Biochemist: Which surface does this minibinder cover on its target, a type III secretion system chaperone from Lampropedia aestuarii?
The target sequence is MSADQLLQEASQKLGCTLAFNYAGVASLRVDAEHQIDLEKQEGSNNLLIIGVIGALPAKQSAMYLTELLAANLFGVQTQGFQPALDPVRQELLLWQSFSDTENVAEFVQRLEILAQLLEHWKQRLAAQPGAQMPAASTALAQAASELRIESMLRV
The starting binder is NRERIKRKIQEVLELFKELAEEDGDEVEAELIEVEEGGFKVKIEADNEEIKQYFRYDIRRVLGYEGEDQEEELDRLIRALRELLEERRR

Computed backbone of the complex, before any changes:
Amino acid sequence: MSADQLLQEASQKLGCTLAFNYAGVASLRVDAEHQIDLEKQEGSNNLLIIGVIGALPAKQSAMYLTELLAANLFGVQTQGFQPALDPVRQELLLWQSFSDTENVAEFVQRLEILAQLLEHWKQRLAAQPGAQMPAASTALAQAASELRIESMLRV
Amino acid sequence: NRERIKRKIQEVLELFKELAEEDGDEVEAELIEVEEGGFKVKIEADNEEIKQYFRYDIRRVLGYEGEDQEEELDRLIRALRELLEERRR
């Protein structure tokens, strides 16, 4: 199944319209606040799932970068998403390549997981340096609740 | 409007080329108008790192529409201009 067909089937499950435009990009919003971008990879059926955490604070940037690198140790706290920095915008990202395009349920789950990770790391960026923001409590909240994408979708 | 969006994309491409040249890299970028009324960007670069984040930043803008797209272009233009100024100081 192609990445285009995956989005078509996911649209039905999500109750929204989700399709790549002419540039191979699609965008969606989760819980009114998390923007997720999807990019089709040319020459394959793979797609990139991309979330923006936010601007890297100029003050104590090394601490935030260290926390993200530590969280990505063997992927334990990033659940398969890769932290990255866009050096042009100075923005922190989480991204993952998704290749199991026949598995619509897994794709939807990856979107839900990304939204919950974005919530966690946005809160971490807003907190005072050194404040306690346990990743386990965010993961527990995500496991206990299902996000409602269809209620707030805009592209 | 479409002509205004086109001019802003062209400005982004020019700024990216200038930024790459400050680091001694060669980048060629071309704006291509497609039949659906949209835009594609063709990028050739020998530095893969620059190619990847240039690709990402422009494609992210192309994922928006209308006034949101223009706002994202303005943000990208400002970011590129600030980065160029820092490099040239």
């Amino acid at each position: 199944m192609s990445a285009d067909q995956l989005l078509q089937e996911a649209s039905q499950k999500l109750g929204c319209t989700l399709a790549f435009n002419y540039a191979g990009v699609a965008s969606l919003r989760v819980d009114a606040e998390h923007q997720i971008d999807l990019e089709k990879q040319e020459g394959s059926n793979n797609l990139l799932i991309i979330g923006v955490i936010g601007a890297l604070p100029a003050k104590q940037s090394a601490m935030y970068l260290t926390e993200l690198l530590a969280a990505n140790l063997f992927g334990v706290q990033t659940q398969g998403f890769q932290p990255a920095l866009d050096p042009v915008r100075q923005e922190l990202l989480l991204w993952q390549s998704f290749s199991d395009t026949e598995n619509v349920a897994e794709f939807v789950q990856r979107l839900e997981i990304l939204a919950q990770l974005l919530e966690h790391w946005k809160q971490r960026l807003a907190a005072q340096p050194g404040a306690q923001m346990p990743a386990a409590s965010t993961a527990l909240a995500q496991a206990a609740s299902e996000l409602r994408i269809e209620s707030m979708l805009r592209v | 409007n479409r002509e205004r969006i086109k001019r802003k994309i062209q400005e982004v491409l020019e700024l990216f080329k200038e930024l790459a040249e400050e680091d001694g890299d060669e980048v060629e970028a071309e704006l291509i108008e497609v039949e659906e009324g949209g835009f594609k960007v063709k990028i050739e670069a020998d530095n893969e790192e620059i190619k990847q984040y240039f690709r990402y930043d422009i494609r992210r803008v192309l994922g928006y529409e209308g006034e949101d797209q223009e706002e994202e272009l303005d943000r990208l233009i400002r970011a590129l201009r600030e980065l160029l100024e820092e490099r040239r100081r």

Structural biologist: It covers a face of strands and the neighboring loops. Binder helix 2 lies across the strands, helix 3 meets the target loop carrying V88 and R89, and strand 1 touches target Y22. Every structure and binding change here comes from computation, with nothing measured at the bench.

Biochemist: The first mutant combines binder mutations F39->V, G63->R and L83->F. Is it an upgrade?

Structural biologist: Yes, a predicted upgrade, and it becomes the running best. In helix 2, G63 only grazed the target, whereas arginine reaches target Q35 and forms a salt bridge with D37. In helix 3, F83 adds target P87 to leucine's contact with V88. Position 39, in strand 2, brushes target Y22 either way. The binder also shifts, and this mutant alone cannot apportion the credit.

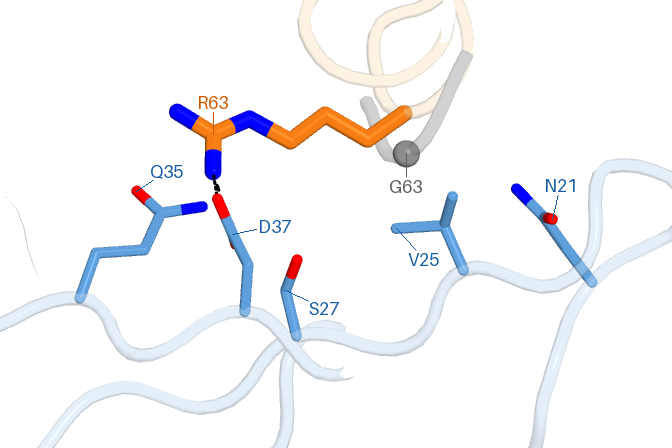
G63->R near target Q35 and D37, with the old side chain gray, the new one orange and target residues blue. Dashes in these pictures mark polar contacts in a single prediction; the description keeps to bonds found in a majority of the models.

Biochemist: On that running best, is binding worse or better with R63->A?

Structural biologist: Much worse, by prediction, with no reliable placement of the binder. Alanine has neither the reach nor the charge to pair with target D37, which suggests that the arginine matters.

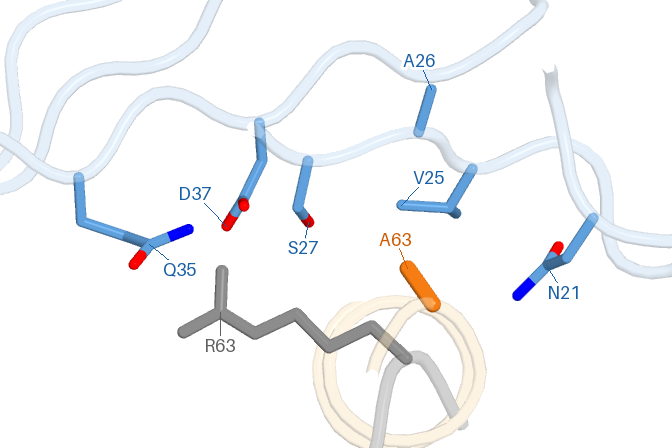
R63->A near target Q35 and D37.

Biochemist: Suppose I say that Y56->N, R60->N and F83->A together would impair recognition. True?

Structural biologist: True, predicted recognition suffers badly, and the binding arrangement becomes uncertain. In helix 2, Y56 rested on target I50 and L93, and R60 paired with E91, while F83 covered P87 and V88. All the replacements are smaller, but I cannot single one out.

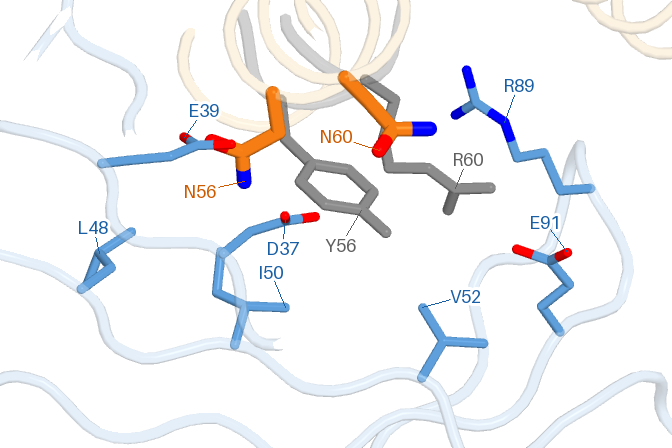
Y56->N and R60->N, overlaid on the earlier design's pose, near target I50, R89 and E91.

Biochemist: Would you class Q52->N as affinity-enhancing, affinity-reducing or neutral?

Structural biologist: Affinity-reducing, in the model. This helix 2 glutamine skims target Q41 and L48, and the shorter asparagine makes no consistent contact. The binder moves and its Y53 leaves target P87, so the cost may be indirect.

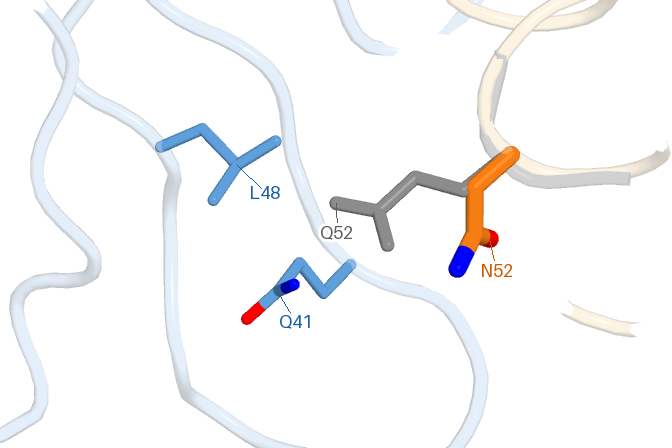
Q52->N near target Q41 and L48.

Biochemist: Is Y56->L an upgrade?

Structural biologist: No, a large predicted downgrade. Leucine gives up tyrosine's contacts with target I50 and L93 and sits against D86 as the binder shifts. Being hydrophobic is apparently insufficient, and that patch may need the ring's reach and breadth.

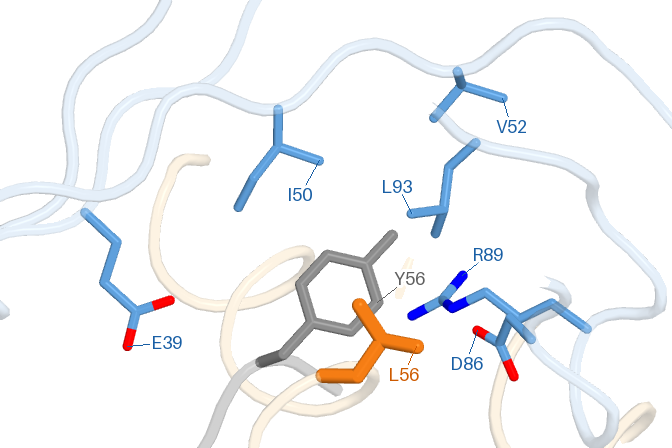
Y56->L near target I50, D86 and L93.

Biochemist: Does R60->Q make binding worse or better?

Structural biologist: Far worse, the prediction says, and no dependable binding position emerges. Arginine lies against target R89, despite their like charges, and forms a salt bridge with E91. Neutral glutamine cannot supply that charge pairing, a likely reason for the loss.

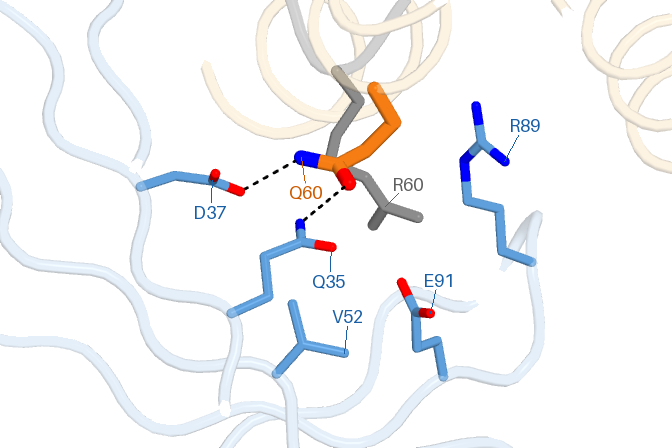
R60->Q near target R89 and E91.

Biochemist: And R60->H would impair recognition. True?

Structural biologist: True, impairment is expected, though less than with glutamine. In a shifted pose, histidine still leans on target R89 but loses the bridge to E91. Its ring may preserve some packing, while both substitutions point to a need for a long, positive side chain.

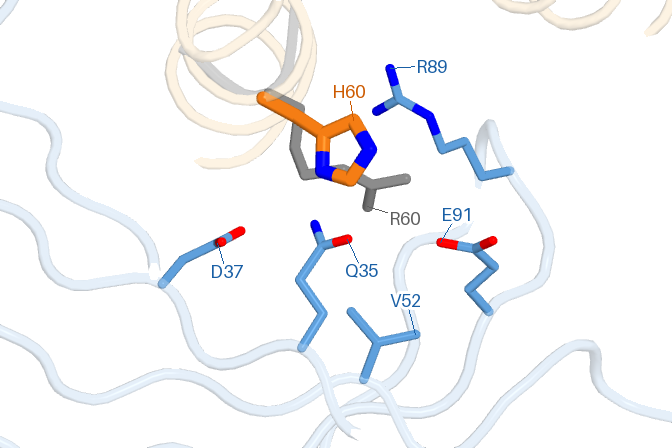
R60->H near target R89 and E91.

Biochemist: How would you classify L76->K?

Structural biologist: As strongly affinity-reducing, computationally, with no trustworthy pose. In the running best, this helix 3 leucine only grazes target V88 and R89, so lost contacts explain little. Lysine might repel R89 or disturb the binder's own packing.

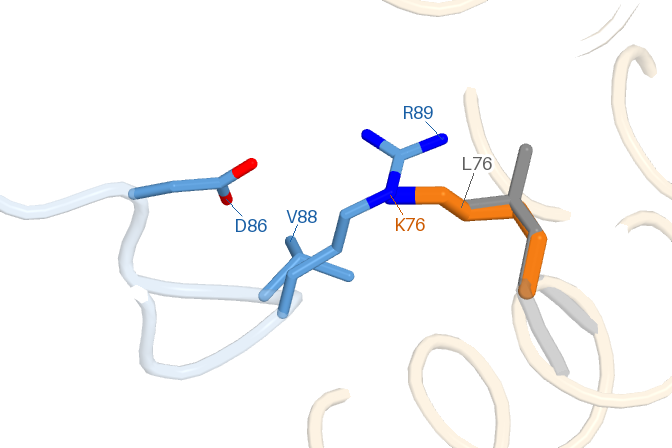
L76->K, overlaid on the earlier design's pose, near target V88 and R89.

Biochemist: Would R63->N be an upgrade?

Structural biologist: No, a steep predicted downgrade, again without a convincing placement. Asparagine can hydrogen-bond, but it is short and uncharged. As with alanine, the likely problem is losing arginine's contact with target Q35 and its bridge to D37.

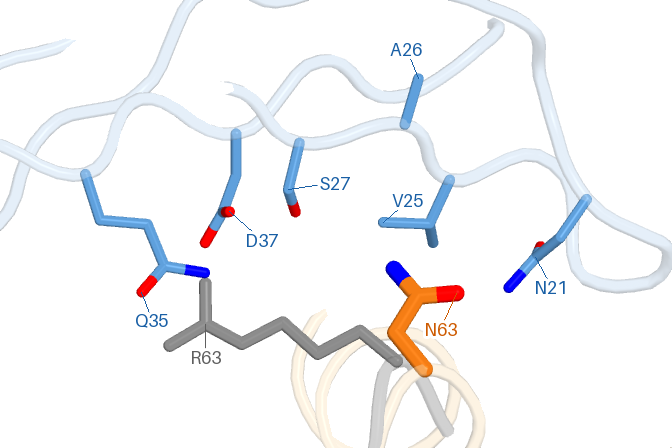
R63->N, overlaid on the earlier design's pose, near target Q35 and D37.

Biochemist: Is binding worse or better with R59->K?

Structural biologist: Better, as modelled, and this is the new running best. In helix 2, lysine keeps arginine's hydrogen bond to the backbone of target A23 and its packing against V25 and E39, but loses the salt bridge to E39. The binder resettles: its R63 reaches target V25 and its E72 pairs with target R89, while its Y53 lets go of target D86. The gain may come from that overall fit.

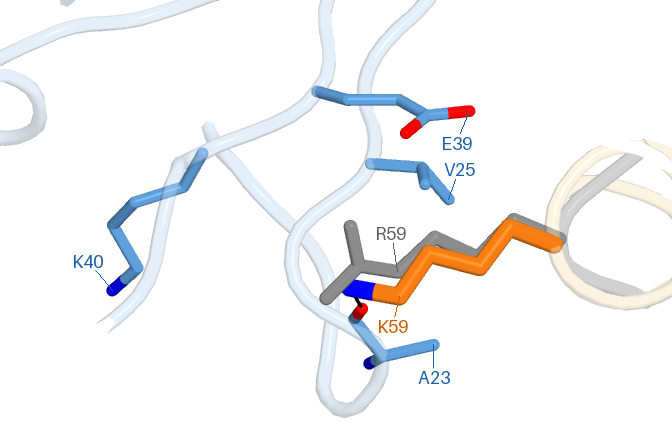
R59->K near target A23, V25 and E39.

Biochemist: With K59 in place, I suggest that D57->N would impair recognition. True?

Structural biologist: Not true; predicted recognition holds about steady, and the running best keeps D57. This helix 2 aspartate forms a salt bridge with target R89 but sits near the like-charged D86. Asparagine removes both effects and hydrogen-bonds to R89, so gains and losses may cancel.

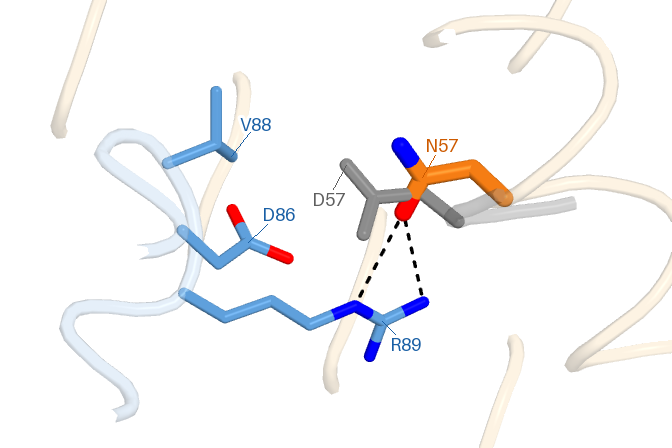
D57->N near target D86, V88 and R89.

Biochemist: Is Y53->L affinity-enhancing, affinity-reducing or neutral?

Structural biologist: Affinity-enhancing, by prediction, so it joins the running best. Leucine in helix 2 covers target P87 and V88 just as tyrosine did, and binder Y56 loses its contact with target D86. A compact hydrocarbon may suit that nonpolar spot, though the contacts don't really explain the gain.

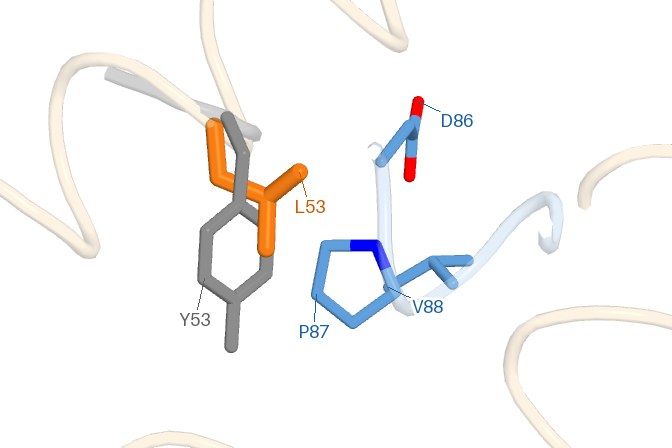
Y53->L near target D86, P87 and V88.

Biochemist: Is V61->A an upgrade on that design?

Structural biologist: No, a computed downgrade. Either residue only brushes target R89 from helix 2, and binder Q69 even gains a hydrogen bond to target Y22. The interface offers no clear cause; perhaps valine supports the binder's fold.

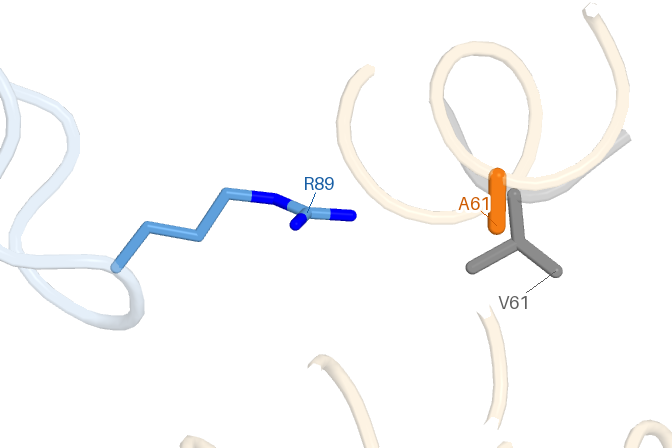
V61->A near target R89.

Biochemist: Is binding worse or better with D25->A in the binder?

Structural biologist: Neither; it is predicted to be essentially unchanged, and the running best stands. Neither aspartate nor alanine at this loop position makes lasting contact with the target, which fits the indifference.

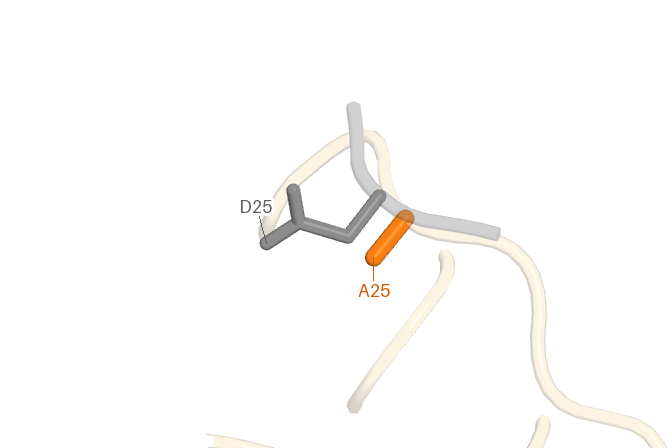
D25->A, with no target residue close enough to draw.

Biochemist: Combining E18->A, V34->Y and D57->N would impair recognition. True?

Structural biologist: True, predicted recognition weakens. Position 18, in helix 1, stays clear of the target, and Y34 in strand 1 rests on target Y22 as valine did. N57 trades the salt bridge for hydrogen bonds to target D86 and R89. D57->N alone was neutral before L53 arrived, which casts suspicion on the other mutations without isolating a cause.

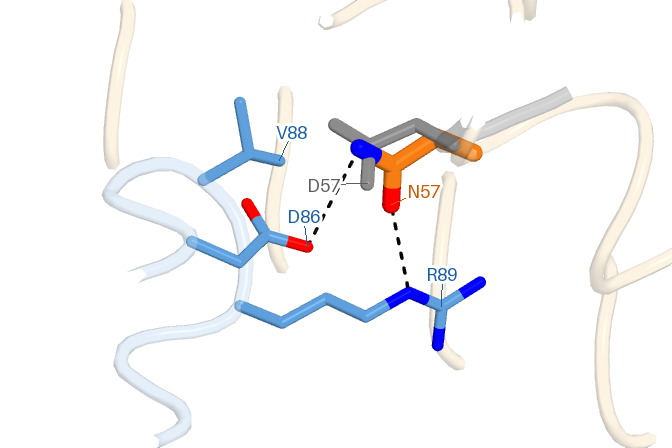
D57->N near target D86, V88 and R89.

Biochemist: Which design comes out best overall?

Structural biologist: The one carrying F39->V, Y53->L, R59->K, G63->R and L83->F. It is predicted to bind far better than the start, with a confidently modelled interface.
Its sequence is NRERIKRKIQEVLELFKELAEEDGDEVEAELIEVEEGGVKVKIEADNEEIKQLFRYDIKRVLRYEGEDQEEELDRLIRALREFLEERRR

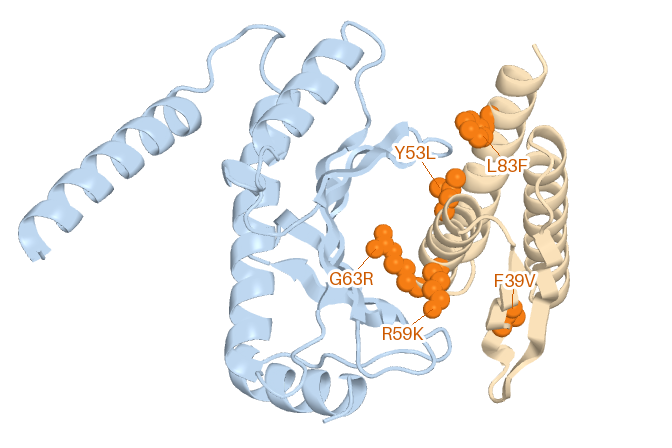
The whole final complex, with the target pale blue, the binder pale orange and side chains that differ from the start as orange spheres.

Biochemist: So what does this target want from a binder?

Structural biologist: The predictions favor an interface carried by helix 2, with long, positive side chains facing the target's acidic strand residues: R60 for target E91 and R63 for target D37. They favor tyrosine at binder position 56 over target I50 and L93, and lysine over arginine at 59, beside target A23, V25 and E39. The target's P87 and V88 are covered by nonpolar binder residues, L53 and F83, with A79 and L80 also against V88.

Binder position 25 tolerates alanine, and 57 accepts asparagine in at least one setting. The predictions argue against short or neutral replacements at 60 and 63, leucine at 56, lysine at 76, and trimming Q52 or V61, however lightly those two touch the target.